User: What surface of the MPN domain-containing protein does this 91-residue minibinder cover?

Target: MESQYKVCEVKLTYKSKIKASEREKILSAEDAYKILLSVFDSETIQYKEFFKVILMNKANKVLGICPISEGGLNETSADIRIIMQAAILGNASAIILAHNHPSGNIQPSMQDDQVTKRVKEIAKLIGINLLDHLIITDETYYSYSENGRI

Starting binder: GVTVRIREKEDVIEIDIVSKDRKAVLAVAVYFILDIADGSSESVPVEDEEGNIRTVPLRDIGRNYPSVTVILAKLPDGSHLARLEYYRRRN

Co-folded model of the target and the binder:
Amino acid sequence: MESQYKVCEVKLTYKSKIKASEREKILSAEDAYKILLSVFDSETIQYKEFFKVILMNKANKVLGICPISEGGLNETSADIRIIMQAAILGNASAIILAHNHPSGNIQPSMQDDQVTKRVKEIAKLIGINLLDHLIITDETYYSYSENGRI
Amino acid sequence: GVTVRIREKEDVIEIDIVSKDRKAVLAVAVYFILDIADGSSESVPVEDEEGNIRTVPLRDIGRNYPSVTVILAKLPDGSHLARLEYYRRRN
Repeated sequence: MESQYKVCEVKLTYKSKIKASEREKILSAEDAYKILLSVFDSETIQYKEFFKVILMNKANKVLGICPISEGGLNETSADIRIIMQAAILGNASAIILAHNHPSGNIQPSMQDDQVTKRVKEIAKLIGINLLDHLIITDETYYSYSENGRI
Repeated sequence: GVTVRIREKEDVIEIDIVSKDRKAVLAVAVYFILDIADGSSESVPVEDEEGNIRTVPLRDIGRNYPSVTVILAKLPDGSHLARLEYYRRRN
């Protein structure tokens, strides 16, 4: 009796915009913050939340920065699936989560902690390292890694 | 496509996901992990060691086999395998 289960074809469409010769290196949270400031729109960073993921290779070079959501992540698996899909499609060995707090408050929320924990666990199972999660404003950042939270 | 085979052994359920497309294998593996963790009512065919097939809701896999490990391999024919091993709790 055959027990094989076939799943519908997965369409893998995602774009990395950073050419190999232009890839920047991230060795610290400050390195990541400088790059993120160049990617978050200065016109909207104080008004709306944006979640992005930085895709990285084994040499700590940036492969791409993928927008994930606007208005914040919730605790549903749908947001985590989008994060992991971006990492898989982008062929990442490591990732950094990033989002802004329009209020200027850089303290992590309970939801930020939960997403960080779930992404770290799932990524590890499939061989991808979650290196950090940054909460940014136009003036400063909070790094989970720098604060021993990752 | 992607081929999935689910086998139950004494203390483990193995979900084997195979495709020529590595990214598809990983994406399907993540979907199973998340659906099982979220208690999905979707059911899948599970084969026991005697070859009998029964339909099992994904939430029952997560409830009865709460611990997961993942094995990633490249098969001799060039296909990619993700094996999700769900283990019974040991107290």

Reply: It covers a mostly helical surface, where target I80, M84, I88, L89, I122, L125 and I126 form a hydrophobic patch accompanied by polar S77, R81 and R118. The binder lays its first helix across this patch, adds contacts from its fifth strand, and also touches the target's N-terminal segment. All structures and outcomes here are computed predictions, untested by experiment.

User: The first candidate changes the binder by E47R+V70L. How does it compare with the start, our working design?

Reply: The pair is predicted to destabilize the complex. Originally, binder E47 in strand 3 grazes target M1, and V70 in strand 5 rests on target L125. The candidate has no reliable pose, so its new contacts are unknown and neither substitution can be singled out.

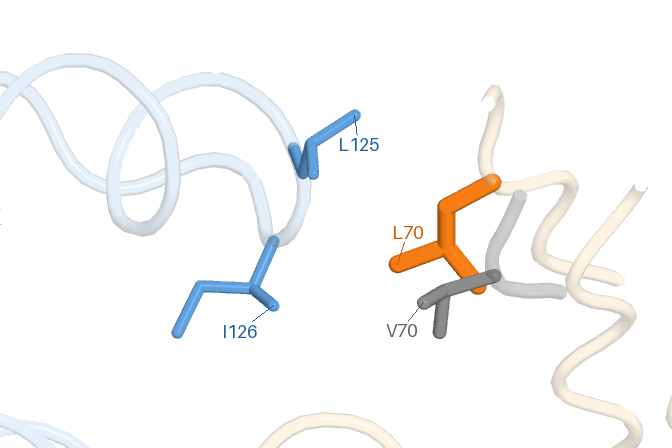
Binder V70L is shown near target L125 and I126, with the old side chain gray, the new one orange and target residues blue. Dashes in these pictures mark polar contacts in a single prediction; the description keeps to bonds found in a majority of the models.

User: What about A24F+V30W, both in helix 1?

Reply: This is expected to hurt badly. Binder A24 has no steady target contact, whereas V30 nestles among target M84, I122 and I126. Tryptophan may be too bulky there, but with a second substitution and no dependable pose, that remains an inference.

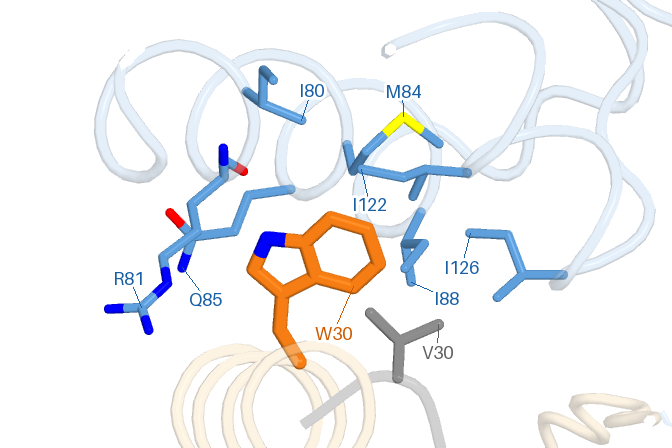
Binder V30W is shown with target M84, I122 and I126.

User: And L26F+V30F?

Reply: Strong destabilization is predicted. In helix 1, binder L26 lies against target I88, a turn away from V30. Both positions stay hydrophobic, yet the binder can no longer be placed with confidence, which suggests a problem of size or shape.

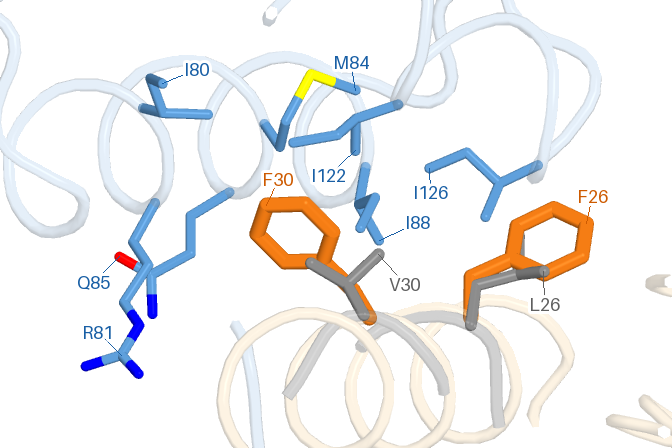
Binder L26F and V30F appear with target M84, I88, I122 and I126.

User: How does D21Y+V70I fare?

Reply: It is expected to hurt, so the start remains the working design. Binder D21 sits in a loop with no lasting target contact, while isoleucine slightly enlarges the side chain that meets target L125. The new pose is too uncertain to reveal a cause.

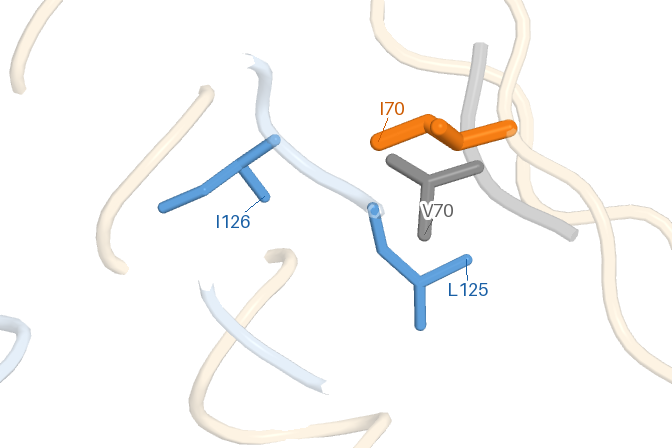
Binder V70I is drawn beside target L125 and I126.

User: What does A27L do?

Reply: It is predicted to stabilize the complex greatly, and it enters the working design. Binder A27 in helix 1 only brushes target I88, but leucine reaches target Q85, I88 and L89. The longer side chain probably buries hydrophobic surface that alanine leaves uncovered.

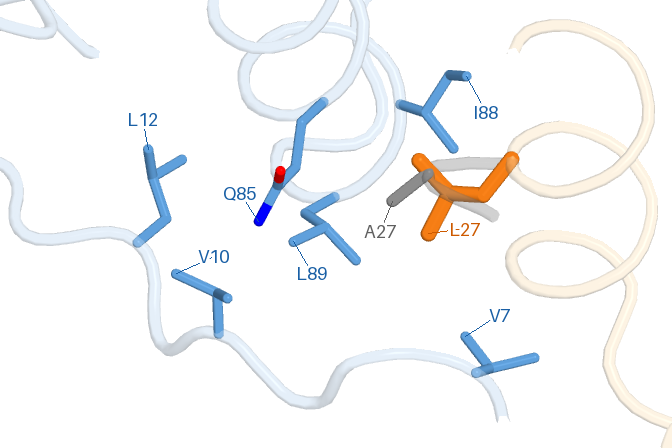
Binder A27L is shown with target Q85, I88 and L89.

User: With that carried forward, what about E47V+V70W?

Reply: Together they are expected to hurt considerably. In the working design, binder E47 hydrogen-bonds to the backbone of target M1, and valine keeps no steady contact. Binder W70 still meets target L125, but its strand neighbor L72 loses target I126. Either loss could matter.

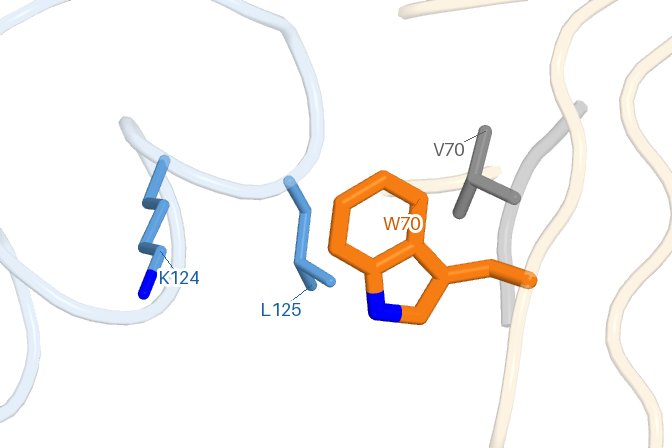
Binder V70W appears beside target K124 and L125.

User: And V2I+A37G?

Reply: Predicted stability is about the same, and neither is kept. Binder loop residue V2 skims target V7, while isoleucine finds no steady partner. In helix 1, position 37 only grazes target R118 as either alanine or glycine. Binder Y31 also loses its packing against target R81, with no evident net cost.

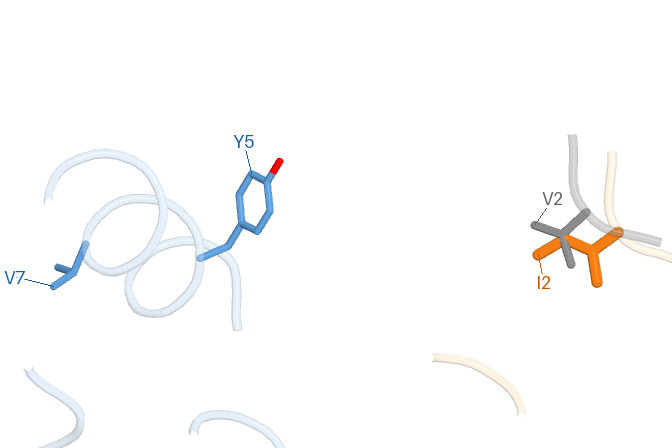
Binder V2I is drawn with target Y5 and V7.

User: What happens with I33W?

Reply: The complex is predicted to be destabilized. Binder I33 in helix 1 lightly touches target I122 and L125, and tryptophan packs against both, plus target E121. However, binder L34 loses target I122, so the ring may gain its contacts at a neighbor's expense.

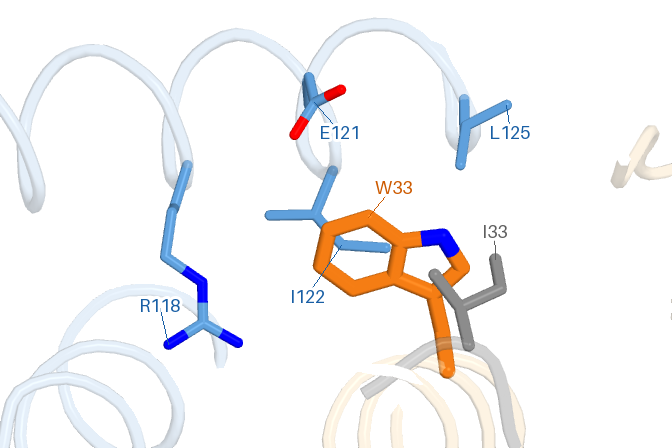
Binder I33W is shown with target E121, I122 and L125.

User: How about A24K?

Reply: It is expected to make little difference and is not retained. Neither side chain at this helix 1 position steadily engages the target. Binder V28 gains contact with target Y5, without apparent benefit.

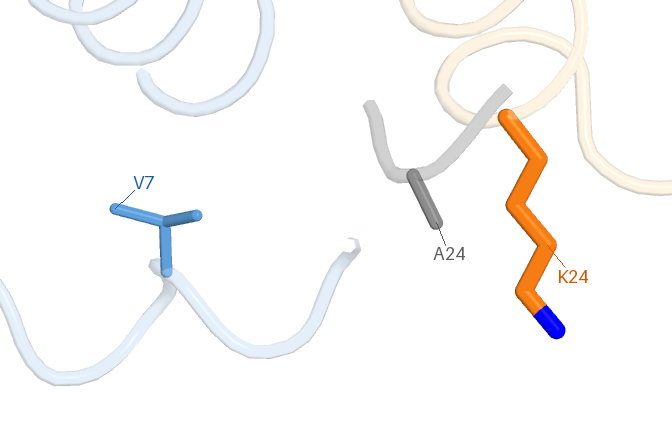
Binder A24K appears with target V7.

User: What is the prediction for L34F?

Reply: It is expected to hurt. Binder L34 in helix 1 sits against target I80, R81 and I122. Phenylalanine keeps these and adds target S77, but the pose shifts. Binder V30 loses target I122, and binder Y31 loses both its packing against target R81 and its hydrogen bond to target Q85. The ring seems to fit only by displacing the helix.

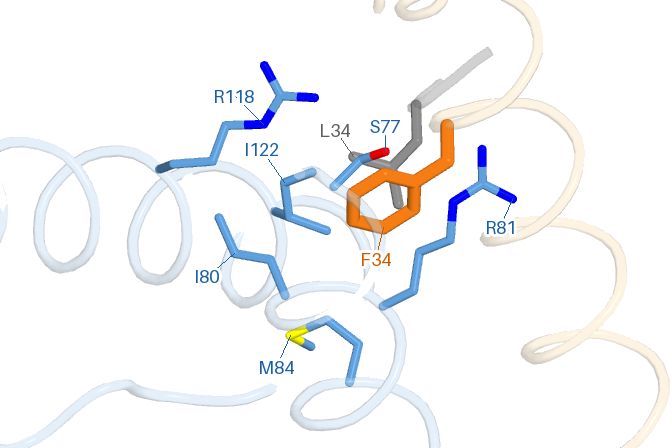
Binder L34F is drawn among target S77, I80, R81 and I122.

User: And T3S?

Reply: Essentially no change in stability is predicted, so threonine stays. Binder T3 in strand 1 brushes target Q4, while serine lies against target E2. This exchange near the target's N-terminus appears unimportant.

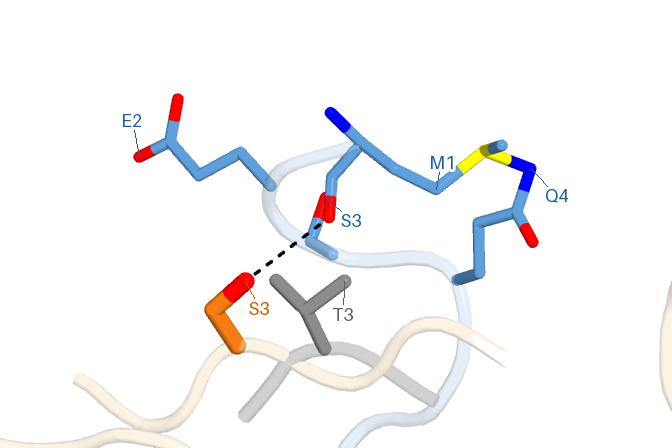
Binder T3S is shown beside target E2 and Q4.

User: What does K23L do?

Reply: This substitution is predicted to destabilize the complex. Binder K23 in helix 1 lies along target I88 and L89 and hydrogen-bonds to the latter's backbone. Leucine preserves the packing but has no side-chain donor, so the missing bond is the likely cost.

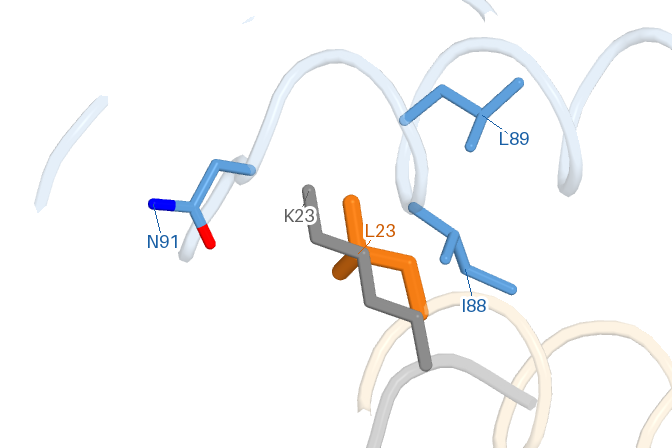
Binder K23L appears with target I88, L89 and N91.

User: How does A37Q+V68P fare?

Reply: The pair is expected to help, and both join A27L in the working design. Where binder A37 only grazes target R118, glutamine forms a hydrogen bond with it. Binder loop position 68 skims target L125 before and after. The new bond is a plausible reason, but proline might also stiffen the loop, and no candidate separates their effects.

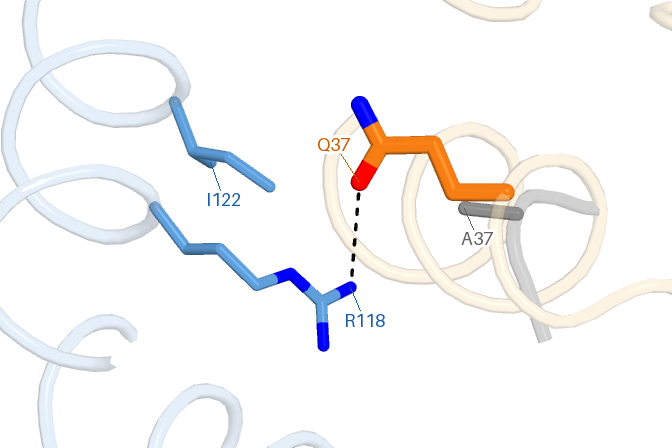
Binder A37Q is drawn with target R118 and I122.

User: From there, what about D38I?

Reply: A less stable complex is predicted. Binder D38 in helix 1 makes a hydrogen bond to target S77 and a salt bridge with target R118. Isoleucine can form neither and hardly reaches those residues, suggesting that this polar spot suits a carboxylate.

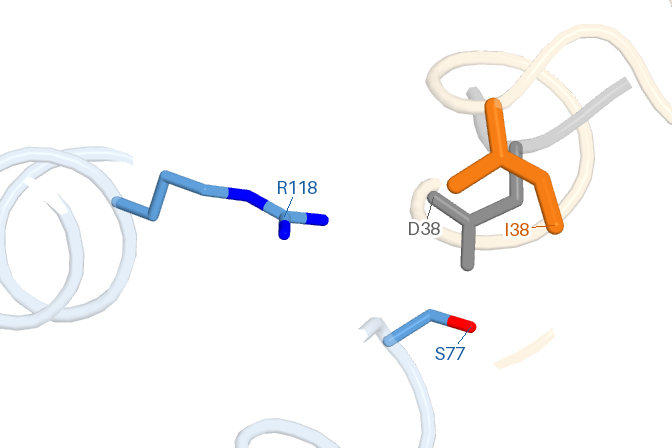
Binder D38I is shown with target S77 and R118.

User: And L27Q+D38A?

Reply: That combination is expected to hurt severely. Binder Q27 still meets target I88 and L89, but loses target Q85 and brings a polar amide to a hydrophobic surface. Binder A38 gives up the hydrogen bond and salt bridge, merely brushing target S77. Both changes may contribute.

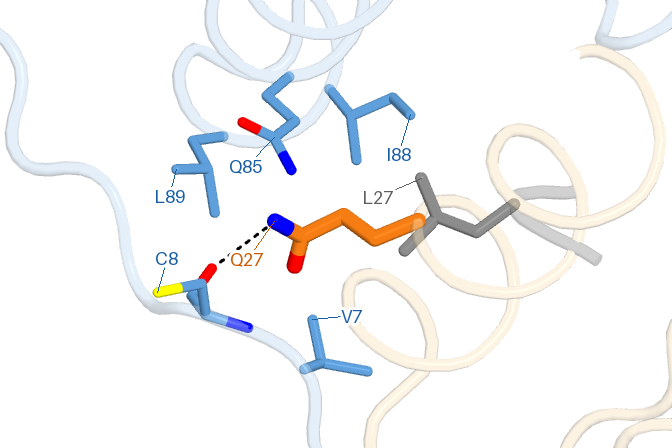
Binder L27Q appears with target Q85, I88 and L89.

User: What happens with Q37R?

Reply: It is predicted to destabilize the complex. The binder trades its glutamine's hydrogen bond to target R118 for a salt bridge with target E121. Meanwhile, binder I33 gains target L125 and binder Y31 loses target R81. A positive charge near target R118 may offset the new bridge, though the contacts don't settle this.

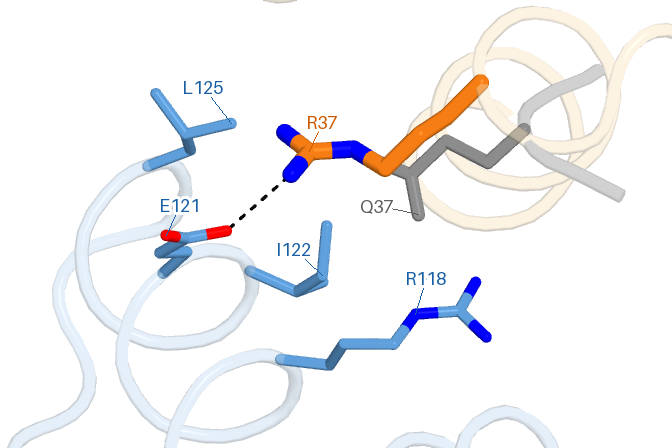
Binder Q37R is drawn with target R118, E121 and L125.

User: How about K23W+V30I?

Reply: A large loss of stability is expected. Binder W23 still covers target I88 and L89 but lacks lysine's backbone hydrogen bond. Binder I30 retains target M84, I122 and I126, and binder I33 gains target L125. The lost bond echoes K23L, while the bigger penalty might reflect added bulk at either position.

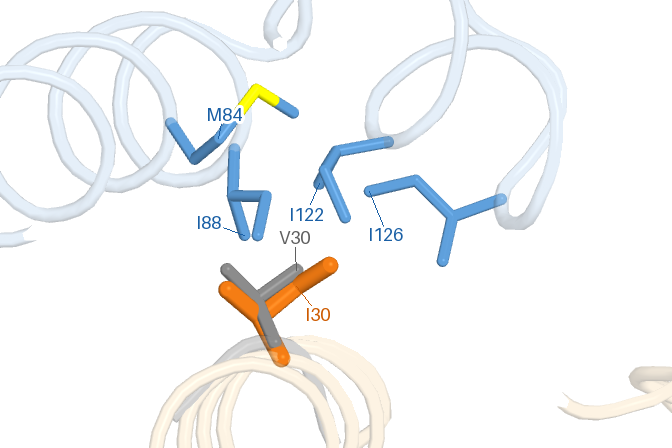
Binder V30I is shown among target M84, I122 and I126.

User: And L27W?

Reply: It is predicted to destabilize the complex sharply. Binder L27 fits against target Q85, I88 and L89, whereas tryptophan yields no trustworthy pose. Since leucine also outranks alanine, this site probably suits a medium-sized hydrophobic side chain.

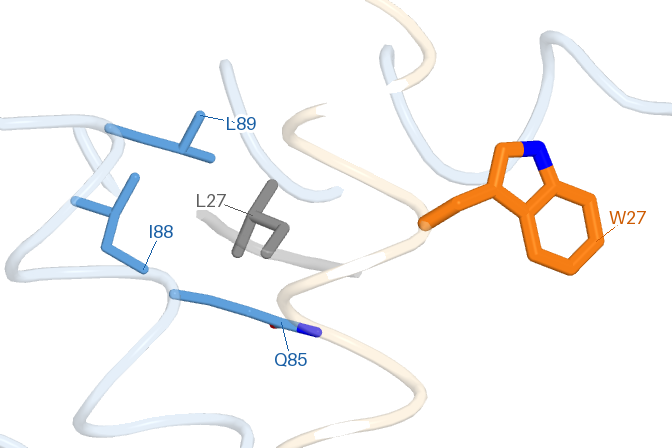
Binder L27W, laid onto the working design's pose, appears with target Q85, I88 and L89.

User: Which design is best overall?

Reply: The one carrying A27L+A37Q+V68P, which has a confidently modelled interface and is predicted to form a far more stable complex than the start.

Final binder: GVTVRIREKEDVIEIDIVSKDRKAVLLVAVYFILDIQDGSSESVPVEDEEGNIRTVPLRDIGRNYPSPTVILAKLPDGSHLARLEYYRRRN

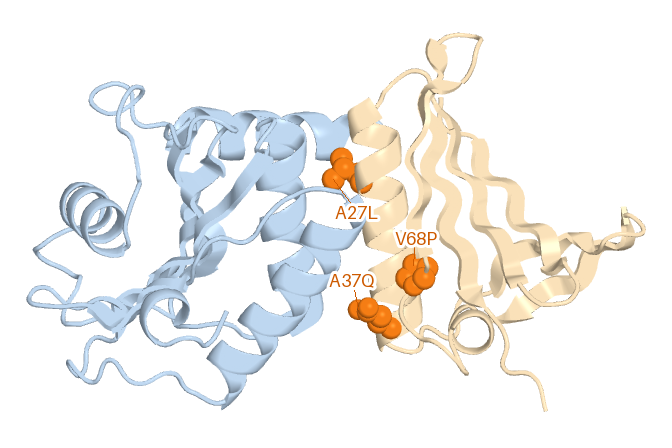
The whole final complex shows the target in pale blue and the binder in pale orange, with side chains that differ from the start as orange spheres.

User: What does this target want from a binder?

Reply: The predictions favor a helix with moderately sized aliphatic side chains over the hydrophobic patch: binder L27 against target Q85, I88 and L89, binder V30 against target M84, I122 and I126, and binder L34 against target I80, R81 and I122. Binder L26 and I33, with V70 and L72 from strand 5, extend that cover.

Around it, they favor matched polar groups: binder K23 bonding to the backbone of target L89, binder D38 pairing with target S77 and R118, and glutamine over arginine at binder position 37. Binder Y31 and D35 also bond to target Q85 and R81 respectively, though neither is varied.

They disfavor aromatic bulk at binder positions 27, 33 and 34, and hydrophobic replacements at 23 and 38. Enlarging 30 or 70 also looks risky, although that evidence comes only from paired substitutions. Extra contacts alone are not expected to help when they disturb the packing of their neighbors.